The target is an AraC effector-binding domain-containing protein from Actinomycetes, possibly a single domain of it, with the sequence: MTTSAPPQLITTTATTTAVVRGVVAMAELPAFYDRVFGTLPGVLAAQGVEVTGPAFGLYRGIPAETVDLEVGFPTDRPVADDGEVTAGGLPAGRVARAVHSGSFDGLGPAWQDLAGWIAGQGLRPGDTFWEVYLTEPSPEMDPRDLRTELNWVVS

The starting design is a 92-residue minibinder with the sequence: QRMYWIILGLDFMLQFYDLFIKNSVEKSKKFLLIFLDALERAFPEEMNDEKREELERLKEMVDRATSHSDVDRAERRIKNLFKRLMEAARRR

Predicted starting complex, target first:
């Protein structure tokens, strides 16, 4: 079990992103992530659009058999549409944020802890939440060294 | 590189399960069978005969579950298989 700093309530500014958006069957999420991150860096390089931060996945609404999501990178300017790649954004506003240190199998409990913290603060969780993968993807990386930022819009 | 992103997708499935599904035995059983199929597709090189047998036994265990305790036990074993598949994939 990893120990994290307590969650924070922050105010974010809008962030320009390059993404693929989809309403994806839950079972197809692994293939969706694989396709997006296999495609997106080449498209950005071809347009000279600069990545300005780590990869992320943003989810709208409570997932069910399908998930409404955007997956991609923050960028210095909007990417021009190219196939399924399009410009998007991370929301501005009040956000509950926590950082999980450790393997991805700890993310479920980390989201549960953040949800509990939101309730304990008397805040209402919104329908938008996203993960930022703070550590660079590498097949050689020890999963215990991974860091993931959790973000949940609140009111 | 490619395996990393597939693992992120699998981890999201488990996050969704933990947050929204786990309180219903019937929904949990459906989800866990779907997750087992996703594991098999994600790790074709790592799925040796021993692990395929384990995966089939886990499917049977899920099918027979009738209580939250049964489902929790199956879930823990499924997560253990996922961890071992990830470890095997990382060493390659």
């Amino acid at each position: 079990m990893t120990t994290s700093a307590p969650p924070q309530l922050i105010t974010t500014t809008a962030t320009t992103t390059a993404v693929v958006r989809g309403v994806v069957a839950m079972a197809e999420l692994p293939a969706f992530y694989d396709r997006v991150f296999g495609t997106l860096p080449g498209v950005l390089a071809a347009q000279g659009v600069e990545v300005t931060g780590p990869a992320f996945g943003l989810y709208r609404g409570i997932p069910a058999e399908t998930v409404d999501l955007e997956v991609g990178f923050p960028t210095d300017r909007p990417v021009a549409d190219d196939g399924e790649v399009t410009a998007g954004g991370l929301p501005a506003g009040r956000v509950a944020r926590a950082v999980h240190s450790g393997s991805f199998d700890g993310l479920g409990p980390a989201w549960q802890d953040l949800a509990g913290w939101i309730a304990g603060q008397g805040l209402r969780p919104g329908d938008t939440f996203w993960e930022v993968y703070l550590t660079e993807p590498s097949p050689e990386m020890d999963p215990r060294d991974l860091r993931t930022e959790l973000n949940w819009v609140v009111s | 590189q490619r395996m990393y992103w597939i693992i992120l997708g699998l981890d999201f499935m488990l996050q969704f399960y933990d947050l929204f599904i786990k309180n219903s035995v019937e929904k949990s059983k459906k989800f866990l069978l779907i997750f087992l199929d996703a594991l098999e597709r994600a790790f074709p090189e790592e799925m040796n005969d021993e692990k395929r047998e384990e995966l089939e036994r886990l499917k049977e265990m899920v099918d027979r579950a009738t209580s939250h305790s049964d489902v929790d036990r199956a879930e823990r074993r499924i997560k253990n298989l996922f961890k071992r598949l990830m470890e095997a994939a990382r060493r390659r």

The binder's first helix lies across a largely hydrophobic site that includes target Met26, Leu29, Pro30, Tyr33, Tyr59, Pro63, Phe104 and Tyr133, along with the acidic Glu28, Asp34 and Glu131. All structures and effects on binding are computed, and none has been tested experimentally. Each mutant is made from and compared with the baseline, the best design up to that point.

The first mutant changes binder arginine 2 to valine, glycine 9 to glutamate, phenylalanine 12 to asparagine and phenylalanine 31 to glutamate. The predicted outcome is a large loss of affinity. In the baseline, binder Arg2 forms a salt bridge with target Asp34, and Phe12 rests against target Met26, Leu29, Tyr59, Pro63 and Val67. Binder Gly9 lies near target Leu29, Pro30 and Tyr33, where a glutamate may fit poorly. The mutant cannot be placed reliably on the target, so the cause is unresolved, and the starting design is retained.

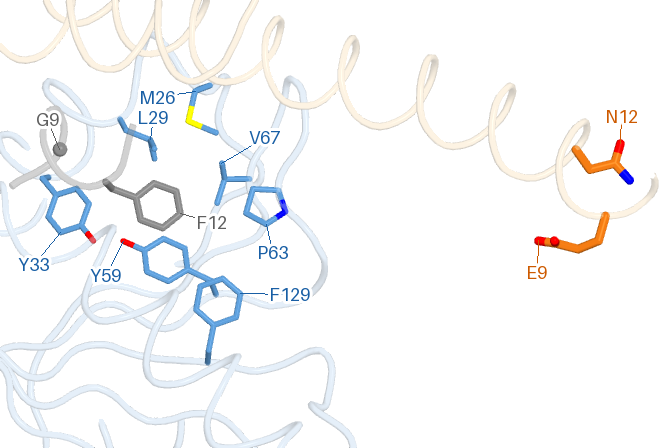
Phenylalanine 12 to asparagine and glycine 9 to glutamate are overlaid on the baseline pose, with old side chains gray, new ones orange and target residues, including Leu29, Tyr33 and Tyr59, blue. Throughout, dashed lines are the polar contacts of just the one model drawn; a bond that most other predictions lack is treated as absent in the text.

With phenylalanine 12 to glutamine alone, the binder is predicted to associate far more readily than the baseline. This first-helix position keeps its contacts with target Leu29 and Tyr59, gives up the others, and gains hydrogen bonds to target Tyr59 and Glu131. Binder Phe16 also comes to rest on target Leu29 and Tyr59. The amide probably satisfies polar groups that a phenyl ring leaves without a partner. This mutant becomes the baseline.

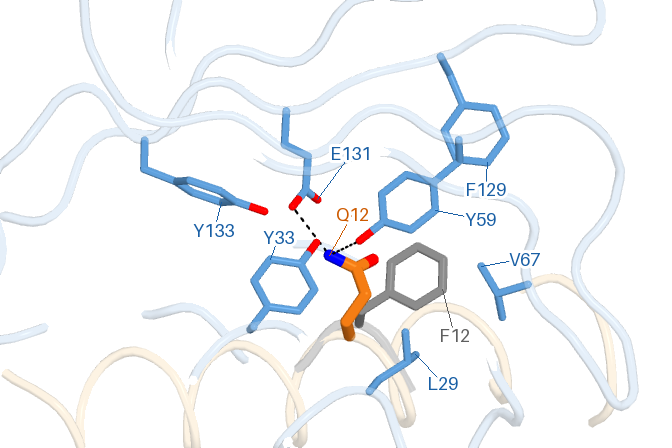
Phenylalanine 12 to glutamine is shown with target Leu29, Tyr59 and Glu131.

For glutamine 1 to arginine, isoleucine 6 to lysine, glycine 9 to tyrosine and phenylalanine 20 to isoleucine together, the prediction is much worse binding. In the baseline, binder Ile6 contacts target Asp34, and Phe20 covers target Ile62 and Pro63. A shorter residue at 20 might weaken that loop contact, and a tyrosine at 9 might crowd the target, but no dependable bound structure emerges to test either idea. None of the substitutions is kept.

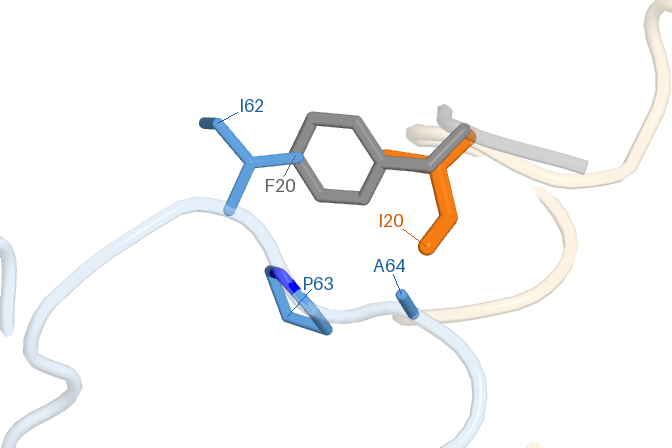
Phenylalanine 20 to isoleucine is shown beside target Ile62, Pro63 and Ala64.

The next mutant combines tyrosine 4 to methionine, leucine 10 to methionine, glutamine 12 to glutamate and methionine 13 to tryptophan. A large loss of affinity is predicted, and the baseline stands. Binder Gln12 hydrogen-bonds to target Glu131, so a glutamate would replace a donor with a like charge. Tryptophan may also be too bulky where Met13 meets target Met26, Ala27, Leu29 and Pro30. Both explanations are tentative, since the substitutions come together and the mutant's placement is uncertain.

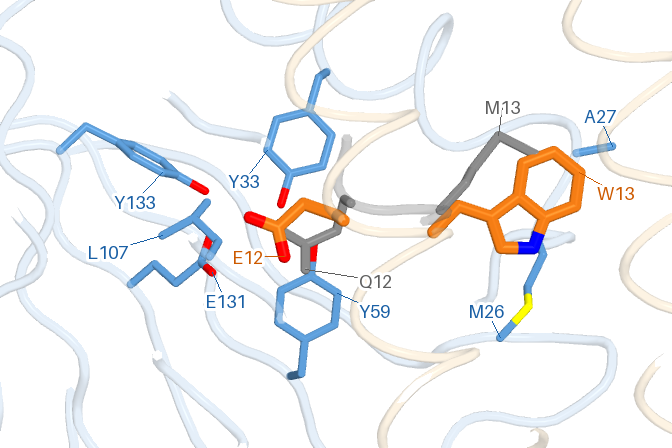
Glutamine 12 to glutamate and methionine 13 to tryptophan are shown with target Met26, Ala27, Tyr59 and Glu131.

The leucine 8 to lysine mutant is expected to associate more readily than the baseline. From the first helix, lysine preserves leucine's contacts with target Tyr33, Phe104 and Tyr133 and adds a salt bridge to target Glu131. Its hydrocarbon stem apparently suits the aromatic surroundings while its amine reaches the acid. Binder Gln12 loses its hydrogen bond to that glutamate, and Trp5 gains contact with target Tyr133. Lys8 is carried forward.

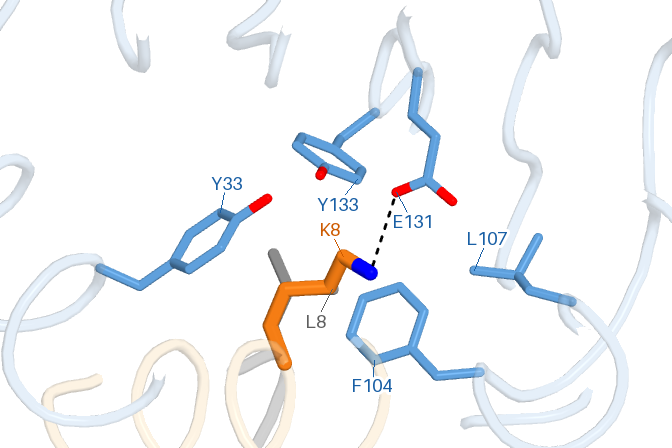
Leucine 8 to lysine is shown among target Tyr33, Phe104, Glu131 and Tyr133.

Changing arginine 2 to proline, lysine 8 to isoleucine, phenylalanine 20 to valine and phenylalanine 31 to isoleucine makes predicted binding far worse. Isoleucine cannot form the salt bridge to target Glu131, and valine is unlikely to span target Ile62, Pro63 and Phe129 as Phe20 does. Binder Arg2 and Phe31 only graze the target in the baseline. With no reliable model of the complex, the loss cannot be apportioned, and the mutant is set aside.

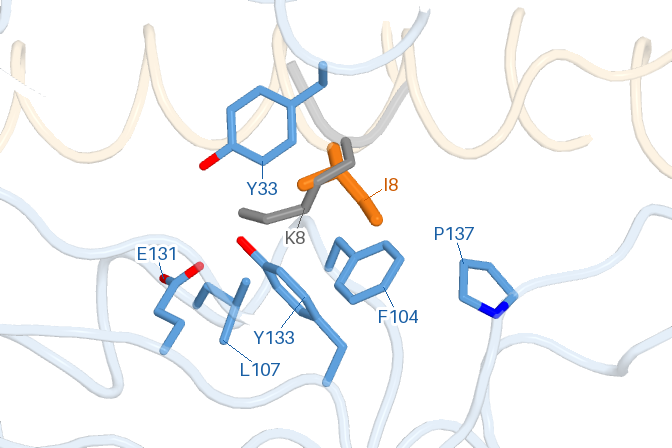
Lysine 8 to isoleucine is shown with target Tyr33, Phe104, Glu131 and Tyr133.

For isoleucine 6 to valine, the predicted outcome is essentially no change in affinity. The smaller side chain stays against target Asp34 but no longer reaches Pro30, which suggests that this contact contributes little. The baseline keeps Ile6.

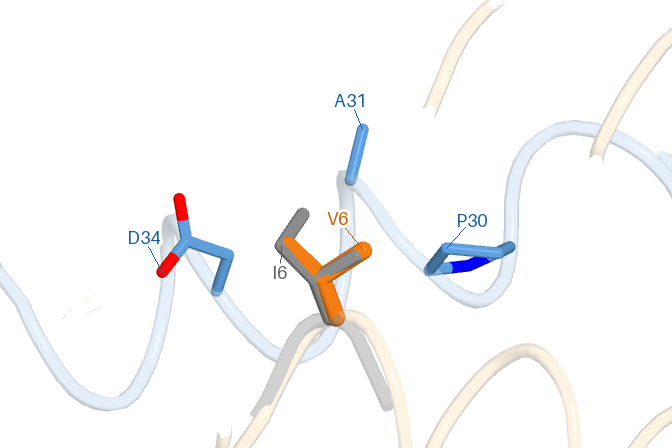
Isoleucine 6 to valine is shown near target Pro30, Ala31 and Asp34.

With alanine 42 to tyrosine, the binder is predicted to associate more readily than the baseline. The alanine, in the second helix, makes no steady contact with the target. Tyrosine lies against target Pro30 and Ala31 and hydrogen-bonds to the backbone of Ala27 and Ala31, while binder Arg41 gains a salt bridge to target Glu28. The wider interface probably outweighs a lost contact between binder Met13 and target Leu29. Tyr42 joins the baseline.

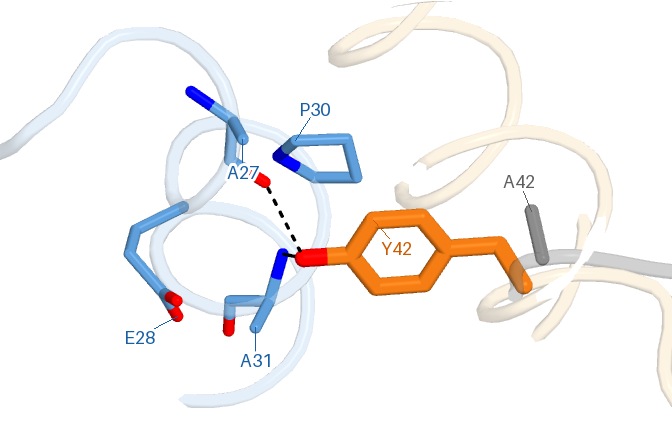
Alanine 42 to tyrosine is shown with target Ala27, Glu28, Pro30 and Ala31.

For arginine 2 to asparagine, the computed result is no real difference. In the binder's N-terminal loop, a glancing contact with target Asp34 becomes a backbone hydrogen bond, while Trp5 loses contact with the same aspartate. These changes may offset each other, and the baseline is unchanged.

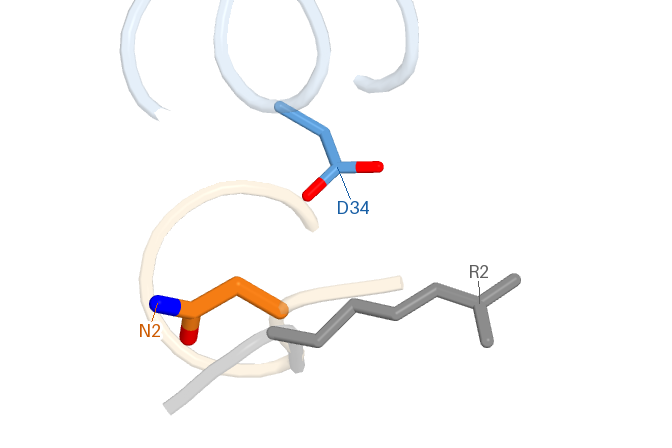
Arginine 2 to asparagine is shown beside target Asp34.

Tyrosine 4 to phenylalanine gives no appreciable change in predicted affinity. Either ring, early in the first helix, sits against target Phe104 and Pro137, and phenylalanine also reaches Leu146. The hydroxyl appears dispensable, but the mutant does not displace the baseline.

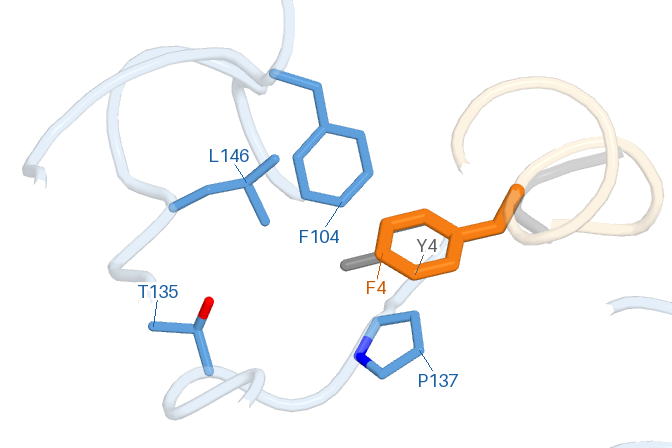
Tyrosine 4 to phenylalanine is shown with target Phe104, Pro137 and Leu146.

The methionine 86 to lysine mutant is expected to associate about as readily as the baseline. Methionine, in the fourth helix, has no steady target contact, and lysine only brushes target Asp105, probably too loosely for the opposite charges to matter. Met86 is retained.

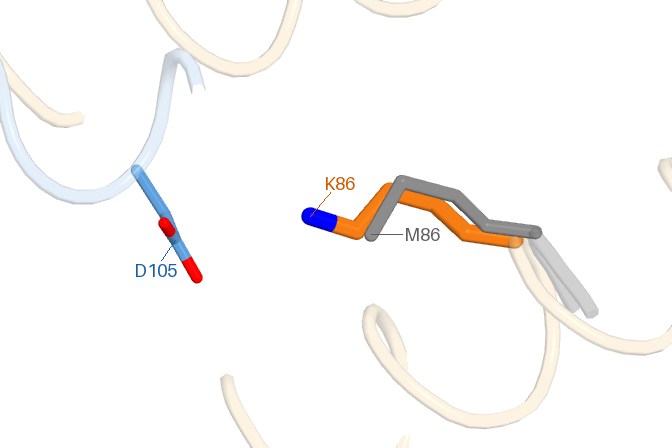
Methionine 86 to lysine is shown near target Asp105.

Aspartate 11 to leucine makes little difference to modeled binding. Leucine keeps the first helix's contact with target Phe104 and adds Asp105, but binder Lys8 loses contact with target Tyr33. The exchange appears roughly even, and Asp11 stays.

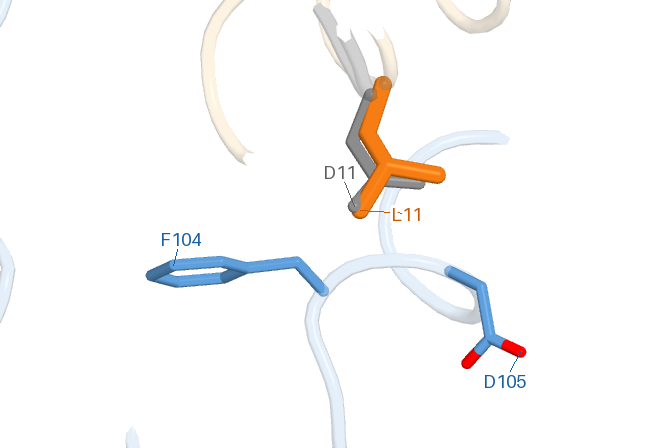
Aspartate 11 to leucine is shown with target Phe104 and Asp105.

For arginine 41 to glutamine, the predicted outcome is about the same affinity. Glutamine gives up the salt bridge from the second helix to target Glu28 and makes no steady contact in its place. That ion pair therefore seems to add little, as is common at the edge of an interface. The baseline keeps Arg41.

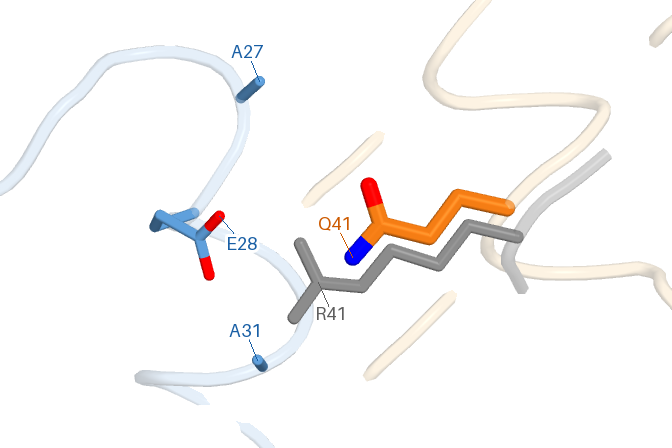
Arginine 41 to glutamine is shown with target Ala27, Glu28 and Ala31.

A mutant carrying tyrosine 4 to alanine, leucine 10 to tyrosine, phenylalanine 16 to leucine and tyrosine 42 to phenylalanine is predicted to associate far less readily than the baseline. Binder Ala4 no longer reaches target Phe104, and Leu16 loses target Leu29, Val67 and Phe129. Binder Phe42 still lies on target Pro30 and Ala31 but lacks the hydroxyl that bonds to the backbone, while position 10 keeps its contact with Pro30. Reduced packing and lost hydrogen bonds may both contribute, though neither is isolated. The mutant is not kept.

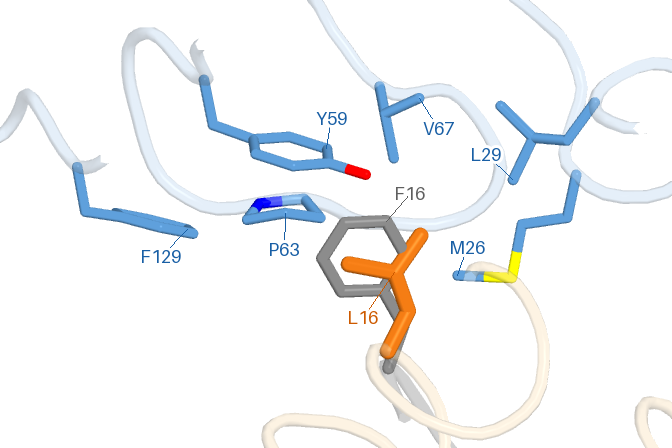
Phenylalanine 16 to leucine is shown among target Met26, Leu29, Tyr59, Pro63, Val67 and Phe129.

For phenylalanine 16 to tyrosine, the prediction is worse binding. Both rings contact target Met26, Leu29, Tyr59, Pro63, Val67 and Phe129, so the contacts alone do not explain the result. One possibility is the cost of burying an unpaired hydroxyl in a mostly nonpolar pocket. Phe16 remains in the baseline.

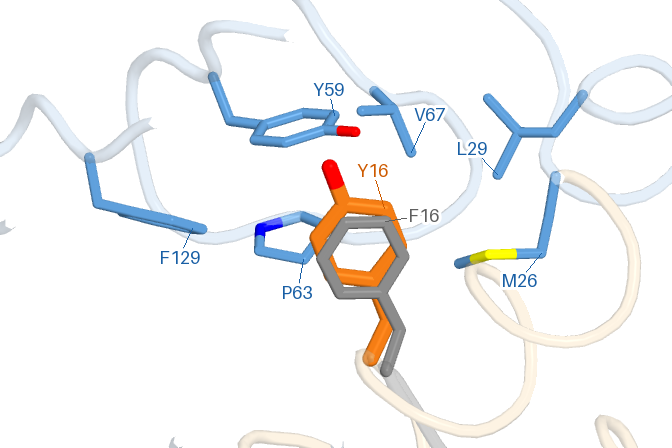
Phenylalanine 16 to tyrosine is shown among target Met26, Leu29, Tyr59, Pro63, Val67 and Phe129.

Another mutant combines glutamine 1 to serine, arginine 2 to asparagine, tyrosine 4 to phenylalanine and glutamine 15 to alanine. The predicted outcome is a gain of affinity. Binder Ser1 only grazes target Asp34, Asn2 forms a backbone hydrogen bond with it, and Phe4 adds target Leu146. Binder Ala15 keeps target Leu107 but loses Gly108. Nearby, binder Lys8 gains a hydrogen bond to target Tyr133, and Gln12 switches its hydrogen bond from target Tyr59 to Glu131. Because the substitutions at 2 and 4 are neutral singly, the gain presumably comes from position 1, position 15 or the combination. A smaller residue at 15 might let the polar contacts rearrange, but no mutant tests it alone. All four substitutions are kept.

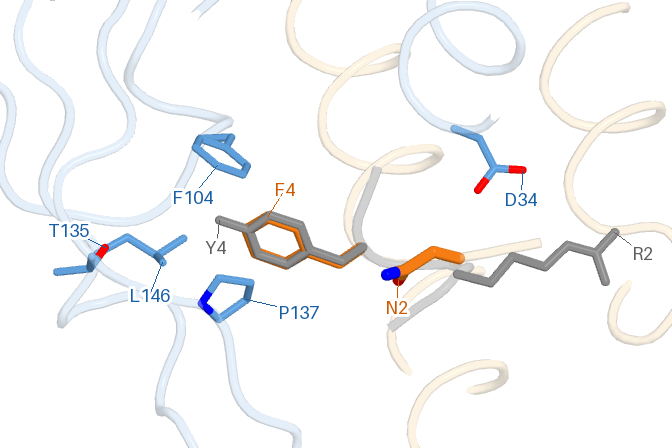
Tyrosine 4 to phenylalanine and arginine 2 to asparagine are shown with target Asp34, Phe104, Pro137 and Leu146.

This mutant is the best design overall and is predicted to bind far better than the start. It differs from the start by Ser1, Asn2, Phe4, Lys8, Gln12, Ala15 and Tyr42, giving the sequence: SNMFWIIKGLDQMLAFYDLFIKNSVEKSKKFLLIFLDALERYFPEEMNDEKREELERLKEMVDRATSHSDVDRAERRIKNLFKRLMEAARRR

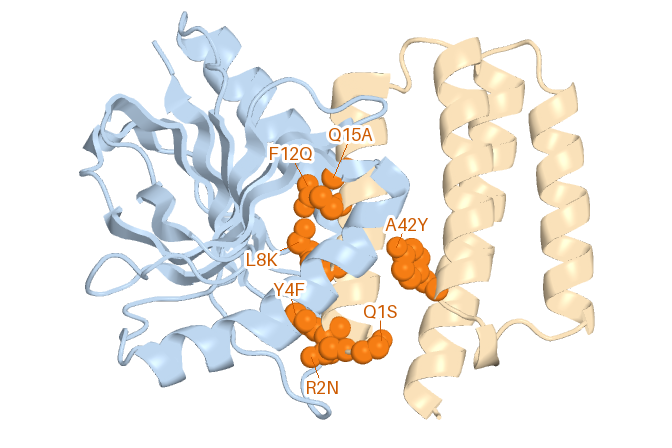
The whole final complex is shown with the target pale blue, the binder pale orange and the side chains that differ from the start as orange spheres.

Against this target, the predictions favor a binder helix that sets polar side chains within a hydrophobic face. Binder Lys8 and Gln12, each beneficial as a single substitution, offer a positive charge and a hydrogen-bond donor to target Glu131. On one side, aromatic Phe4 and Trp5 cover target Phe104 and Tyr33, respectively. On the other, binder Met13, Phe16 and Phe20 cover the surface around target Met26, Leu29, Pro63 and Phe129, with phenylalanine preferred to tyrosine at 16. A tyrosine at binder position 42 extends the interface through both its ring and its hydroxyl, while positions 2, 6, 11, 41 and 86 tolerate the single substitutions tried. On the less direct evidence of combined substitutions, the predictions favor keeping glycine at 9 and avoiding an acid at 12, a bulky ring at 13, an aliphatic replacement for Lys8, and smaller aliphatic side chains in place of the rings at 4, 16 and 20.